# Mutating a minibinder against a Burkholderiales thioesterase domain-containing protein

Target sequence: MKTDPILFDDFQPGVSMGEYEEVYDAQQARRWQSIFGSTAQEGANAAPEAASMAVVAMMRAYLHVVAPRPPGNVHARQQLQMHALPRLGESMRIAVTCAGKELRRERRYVDLRVRATGEGGRALFEGLLSLIWAA

Starting binder: MSQKEQMRKIVKRMKKILKKVNFDKKQQKLLNKLHKKINELEKDLVEEEVSDEELLEKFADVFNLFFQVLVGGGMDFDEIEEFFEEEEEEE

The two are predicted to dock like this:
Amino acid sequence: MKTDPILFDDFQPGVSMGEYEEVYDAQQARRWQSIFGSTAQEGANAAPEAASMAVVAMMRAYLHVVAPRPPGNVHARQQLQMHALPRLGESMRIAVTCAGKELRRERRYVDLRVRATGEGGRALFEGLLSLIWAA
Amino acid sequence: MSQKEQMRKIVKRMKKILKKVNFDKKQQKLLNKLHKKINELEKDLVEEEVSDEELLEKFADVFNLFFQVLVGGGMDFDEIEEFFEEEEEEE
Repeated sequence: MKTDPILFDDFQPGVSMGEYEEVYDAQQARRWQSIFGSTAQEGANAAPEAASMAVVAMMRAYLHVVAPRPPGNVHARQQLQMHALPRLGESMRIAVTCAGKELRRERRYVDLRVRATGEGGRALFEGLLSLIWAA
Repeated sequence: MSQKEQMRKIVKRMKKILKKVNFDKKQQKLLNKLHKKINELEKDLVEEEVSDEELLEKFADVFNLFFQVLVGGGMDFDEIEEFFEEEEEEE
């Protein structure tokens, strides 16, 4: 975290870059609701909120694990596959791996795989972040 | 509140947020795609034959793209958290 920014040459395809953990807790739920509006008071009726939290957690995992970053990175594409929704109070463990990189027409393409599990190892979601790296 | 009503409310808030944020010209293609996906979801929300499961899948895709546009627009992680923690000021 106190090192120089991660450069394109530093990415190693197939190599884990780290893990990130957060809890989908009541504070996050209240924060989400202050932005998007109150939904139901029960987790079962909050499926859109839970799906949103998976997206947020995926991006936080990227931002935390792949740091520091040079300015000017571009998010070209972001794919998400949900296997299960996180539940209120559930701890989510999210692993970030470099899936590949390619220099094409002076653009530095990087693919990162994000894989999240919940309590008891239940599969939650997987993501593929396709970035254009600035340096 | 029904799941459809929840989604409609959330989509309205997404659209308000998108009007307040300045976007990089490089993100215009993603922004156009997002607006298209929002329109498609809004149409499906009034259809009685679209299942709640299918709607949730489409909603997740829309929210995924929405958040991608925000991050791709140059917002760092702290700015994103502050944005989601702030209440909108109203007259």

All structures and binding effects described here come from computation rather than experiment.

## Trial 1

What does Phe67Ile do in the binder's third helix?

Prediction: It ranks better and becomes the parent sequence, the best so far and the base for further mutations. Isoleucine keeps phenylalanine's contacts with target Val55 and Met59 but gives up Val56. This hydrophobic patch may fit a compact, branched side chain better than a ring.

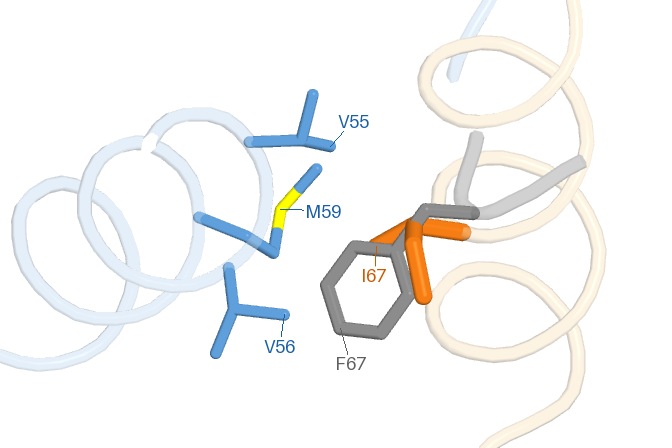
Phe67Ile beside target Val55, Val56 and Met59, with the old side chain gray, the new one orange and target residues blue. These views use one predicted model apiece and draw its polar contacts as dashes; a bond that most other predictions lack is treated as absent in the text.

## Trial 2

How does Ile10Gly, in helix 1, affect binding?

Prediction: It is expected to reduce affinity sharply and is discarded. Isoleucine rests against target Trp32 and Phe36, whereas the mutant cannot be placed reliably on the target. Glycine removes that nonpolar surface and may also weaken the helix.

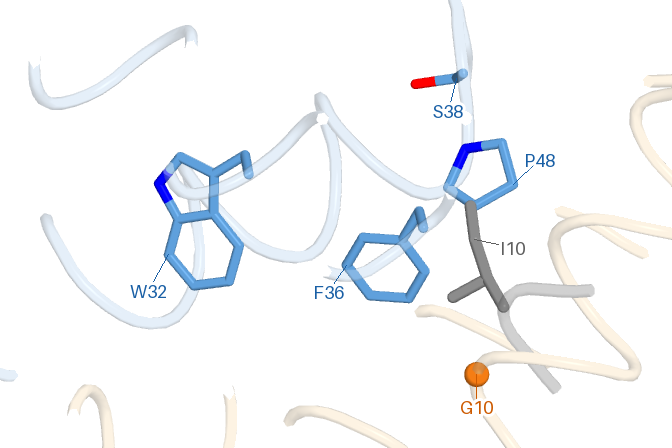
Ile10Gly with target Trp32, Phe36, Ser38 and Pro48.

## Trial 3

What follows from Phe84Ile in helix 4?

Prediction: The ranking is about level, so the parent sequence stays. Phenylalanine touches target Ile35 and Phe36, and isoleucine only Ile35, suggesting that the ring's extra reach is dispensable.

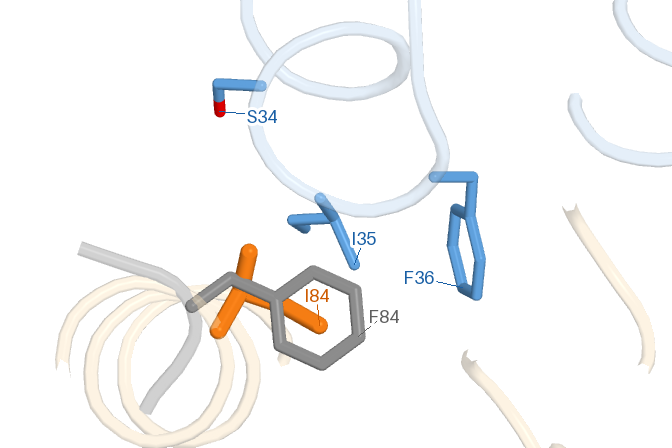
Phe84Ile with target Ser34, Ile35 and Phe36.

## Trial 4

How does Gln3Met/Phe63Leu/Phe84His, spanning helices 1, 3 and 4, fare?

Prediction: It ranks far worse and is dropped. Binder Met3 still meets target Pro48. Leu63 keeps target Ser52 and Val55 but loses Phe36, while His84 leaves target Ile35 and Phe36 and only grazes Ser34. Binder Asn64 also loses its hydrogen bond to the backbone of target Gln78. Poorer coverage of Phe36 is a plausible cause, but no single mutation can be blamed.

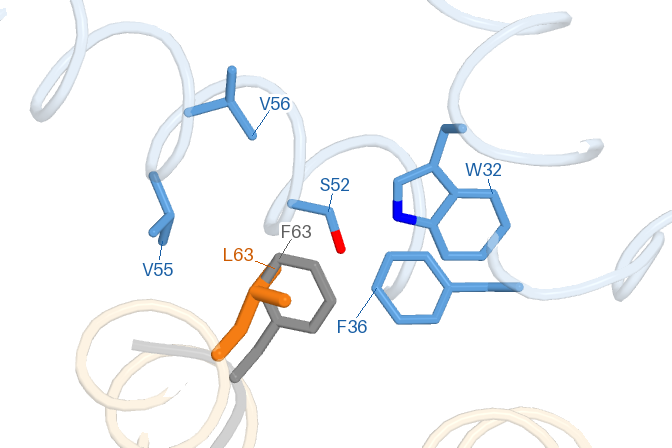
Phe63Leu with target Trp32, Phe36, Ser52, Val55 and Val56.

## Trial 5

What is the effect of adding a hydroxyl in helix 3 with Phe59Tyr?

Prediction: Expected affinity is about the same, and the mutation is not kept. Tyrosine preserves the contact with target Pro48, reaches Ala51 and hydrogen-bonds to Ser52. The new bond may only repay the cost of taking the hydroxyl out of water.

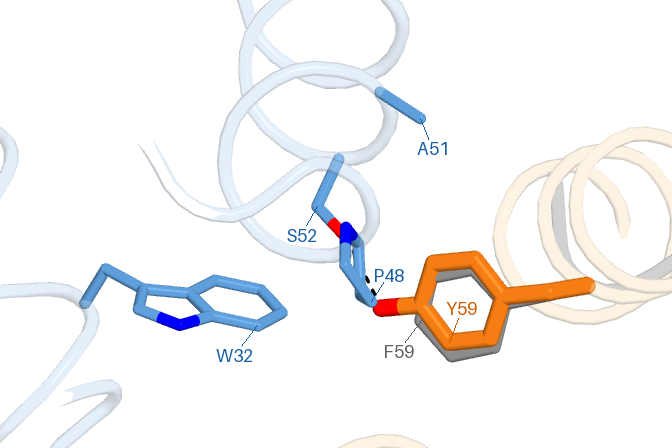
Phe59Tyr with target Trp32, Pro48, Ala51 and Ser52.

## Trial 6

What happens with Val71His, late in helix 3?

Prediction: This mutation is expected to enhance affinity and joins the parent sequence. Like valine, histidine lies against target Met59 and His75, but it adds contact with Leu63 and a hydrogen bond to His75. A ring that can both pack and hydrogen-bond seems suited to this partly polar site. Binder Phe77 also gains contact with target Ile35 and Phe36.

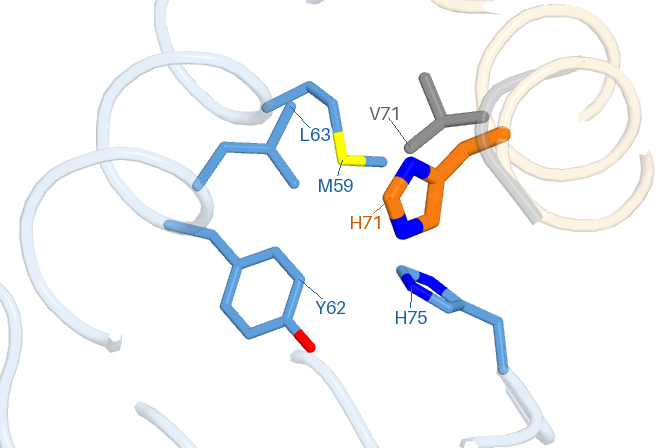
Val71His with target Met59, Tyr62, Leu63 and His75.

## Trial 7

How does the binder respond to Phe77Glu in helix 4?

Prediction: The mutant ranks far worse and is set aside. Phenylalanine nestles among target Trp32, Ile35, Phe36 and Val56, while glutamate touches only Leu63. A carboxylate is probably a poor match for that nonpolar cluster. The salt bridge from binder Asp78 to target Arg60 disappears too.

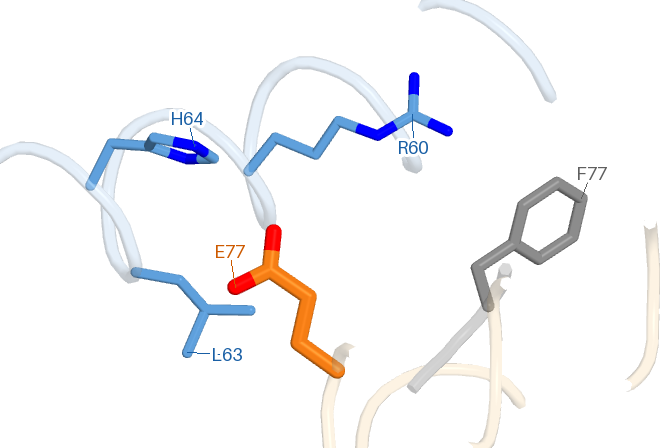
Phe77Glu with target Arg60, Leu63 and His64, the old binder overlaid on the new pose.

## Trial 8

What does Leu56Glu do in helix 3?

Prediction: A large drop in affinity is expected, so leucine stays. It sits against target Ala47 and Leu85, and with glutamate no dependable binding arrangement emerges. Burying a charge against these nonpolar residues is likely costly.

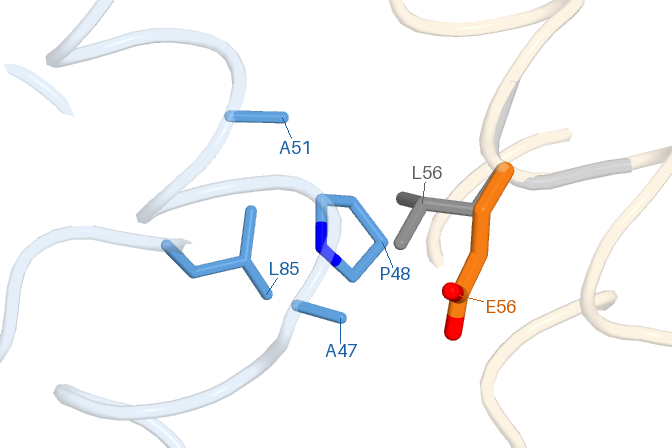
Leu56Glu with target Ala47, Pro48, Ala51 and Leu85, the variant overlaid on the earlier design's pose.

## Trial 9

Where does Lys9Arg/Ala60Val/Phe84Ile, in helices 1, 3 and 4, rank?

Prediction: It ranks better, and all three mutations enter the parent sequence. Binder Lys9 has no stable target partner, but arginine lies along target Gly37 and Ser38 and hydrogen-bonds to the backbone of Phe36 and Ser38. Binder Ala60 only brushes target Ala51, Val55 and Leu80, whereas valine packs against Met82. Position 84 keeps target Ile35, and binder Met1 and Gln6 gain hydrogen bonds to target Asn45.

Phe84Ile alone was neutral earlier, which points toward the other two mutations without separating them.

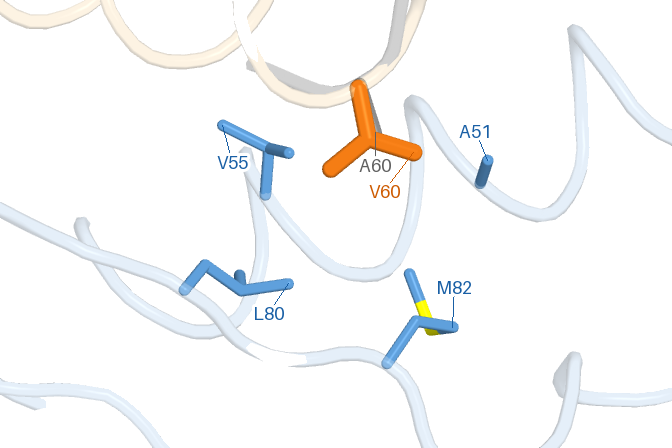
Ala60Val with target Ala51, Val55, Leu80 and Met82.

## Trial 10

What comes of Phe77Leu in helix 4?

Prediction: Leucine is expected to reduce affinity and is not adopted. It retains target Ile35 but loses Trp32, Phe36 and Val56. Being hydrophobic is apparently not enough here, as phenylalanine's size and shape also seem to count.

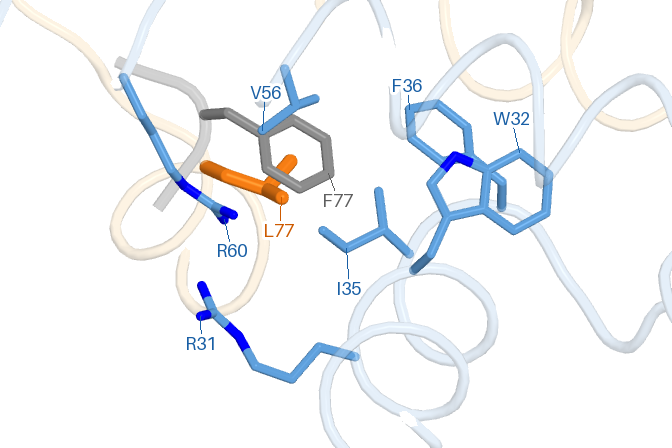
Phe77Leu with target Arg31, Trp32, Ile35, Phe36, Val56 and Arg60.

## Trial 11

How does Asn22Gly, in a binder loop, compare?

Prediction: It ranks about the same, leaving the parent sequence unchanged. Neither residue holds a lasting contact with the target. The bonds from binder Met1 and Gln6 to target Asn45 vanish, suggesting that they contribute little.

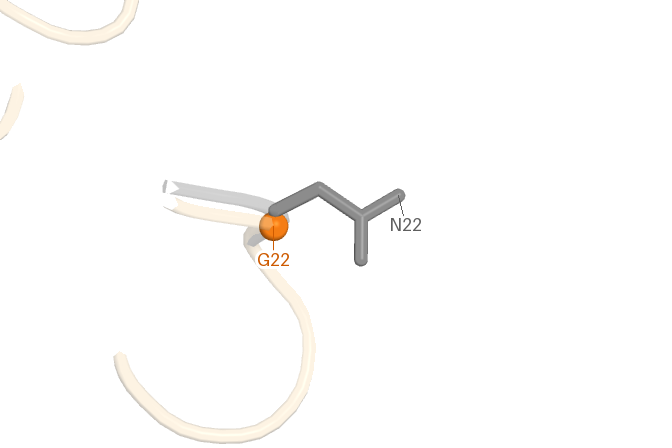
Asn22Gly, with no target residue near enough to be drawn.

## Trial 12

What is the result of Glu49Ala/Phe59Tyr/Asp78Lys, in a loop and helices 3 and 4?

Prediction: The combination ranks worse and is discarded. Binder position 49 has no consistent target contact either way, and Tyr59 again bonds to target Ser52. Binder Asp78 forms salt bridges with target Arg31 and Arg60, which lysine cannot replace. Since Phe59Tyr was neutral earlier, the charge reversal is the likeliest cause, though it is not tested alone.

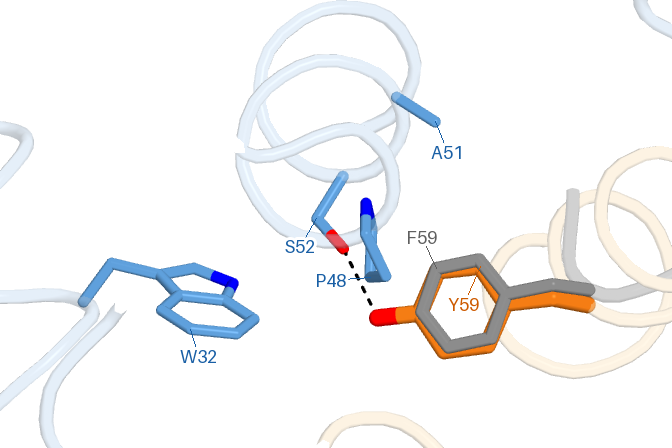
Phe59Tyr with target Trp32, Pro48, Ala51 and Ser52.

## Trial 13

What does Gly72Val change in helix 3?

Prediction: Little change in affinity is expected, and glycine is retained. Glycine has no regular target partner and valine merely skims target His75, probably too lightly to matter.

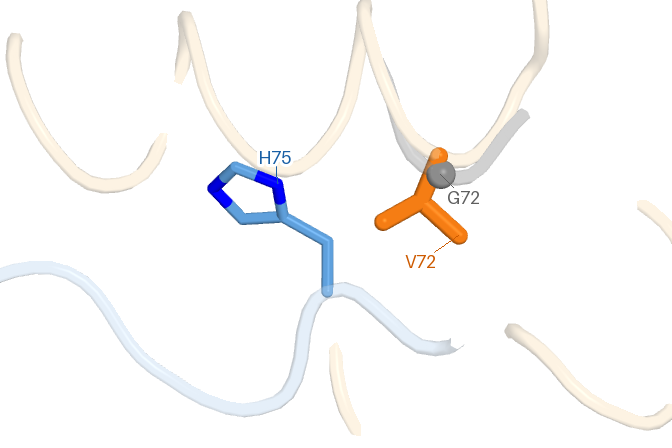
Gly72Val with target His75.

## Trial 14

How does Gln6Ile fare in helix 1?

Prediction: It roughly ties with the parent sequence and is not carried forward. Isoleucine gives up glutamine's hydrogen bond to the backbone of target Asn45, still touches that residue and adds Pro48. Packing may offset the lost bond, or neither may matter much.

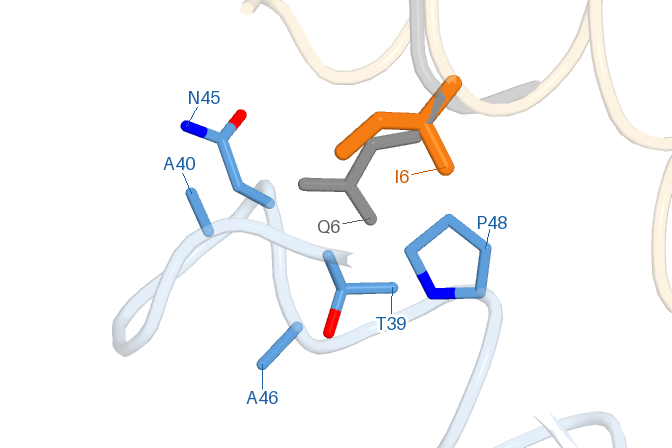
Gln6Ile with target Thr39, Ala40, Asn45, Ala46 and Pro48.

## Trial 15

What happens when Glu85Tyr is made in helix 4?

Prediction: The design ranks worse, so glutamate remains. It has no persistent target contact in the parent sequence, while tyrosine reaches target Arg31, Trp32 and Ile35. Binder Arg9 loses its bond to the backbone of target Phe36, but the contacts do not clearly explain the decline.

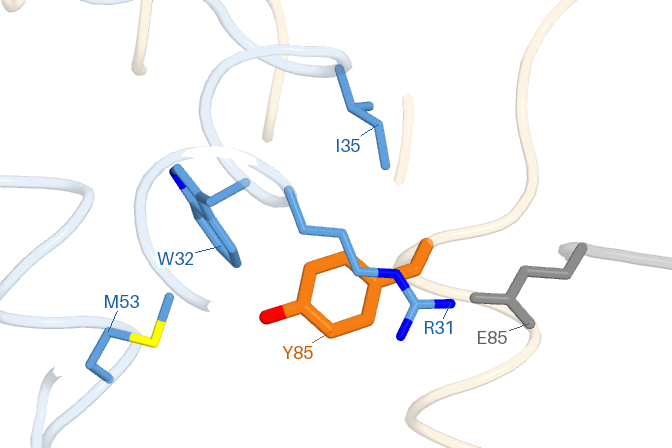
Glu85Tyr with target Arg31, Trp32, Ile35 and Met53, the old binder overlaid on the new pose.

## Trial 16

What is the effect of Ser2Asp near the binder's N-terminus?

Prediction: The ranking hardly moves, and serine stays. Serine only grazes target Asn45 and aspartate finds no stable partner, so this position appears peripheral.

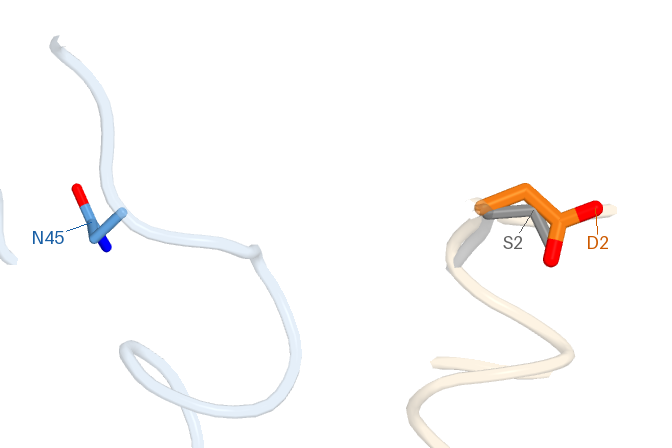
Ser2Asp with target Asn45.

## Trial 17

How does Asn64Asp/Phe77Trp/Glu85Tyr, in helices 3 and 4, compare?

Prediction: It is expected to reduce affinity greatly and is dropped. The binder shifts on the target. Binder Asp64 still hydrogen-bonds to target Gln78 but loses asparagine's bond to its backbone, plausibly because aspartate's side chain has no donor. Binder Trp77 leaves target Trp32, Ile35 and Phe36 for Met59, Arg60 and Leu63, keeping Val56, while Tyr85 meets target Arg31 and Trp32. Glu85Tyr already ranks worse alone, and the shares of the other two are unresolved.

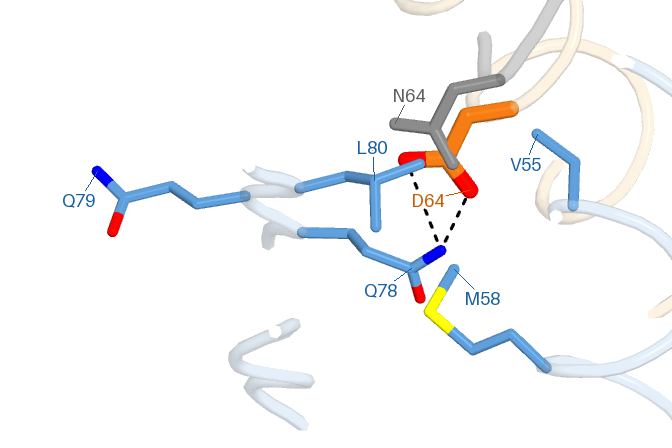
Asn64Asp with target Val55, Met58, Gln78, Gln79 and Leu80.

## The resulting design

The best design, from trial 9, carries Lys9Arg/Ala60Val/Phe67Ile/Val71His/Phe84Ile. It ranks far better than the starting binder, and its interface is predicted with confidence.

Final sequence: MSQKEQMRRIVKRMKKILKKVNFDKKQQKLLNKLHKKINELEKDLVEEEVSDEELLEKFVDVFNLFIQVLHGGGMDFDEIEEFIEEEEEEE

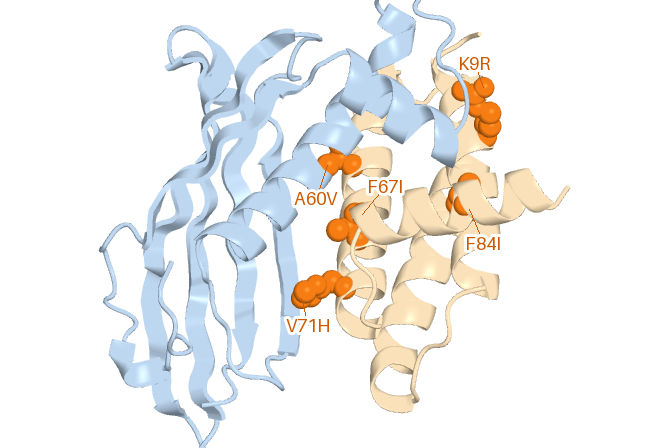
The final complex, with the target pale blue, the binder pale orange and side chains that differ from the start as orange spheres.

## What the target wants

The predictions favor a hydrophobic center. Binder Ile10, Phe63 and Phe77 surround target Phe36, and binder Leu56 covers target Ala47 and Leu85. Phenylalanine is the best residue tried at binder position 77, while isoleucine is preferred at 67, against target Val55 and Met59. Position 59 accepts phenylalanine or tyrosine, and 84 phenylalanine or isoleucine.

Around this center, they favor histidine at binder position 71, beside target His75. With evidence only from combined mutations, they also support binder Arg9 along the backbone of target Phe36 and Ser38, Val60 against target Met82, Asn64 bonded to target Gln78, and Asp78 facing target Arg31 and Arg60.

They argue against glycine at binder position 10, glutamate at 56 or 77, leucine at 77 and tyrosine at 85. The mutations tried at 2, 6, 22 and 72 make little predicted difference, and added contacts alone do not ensure a better rank.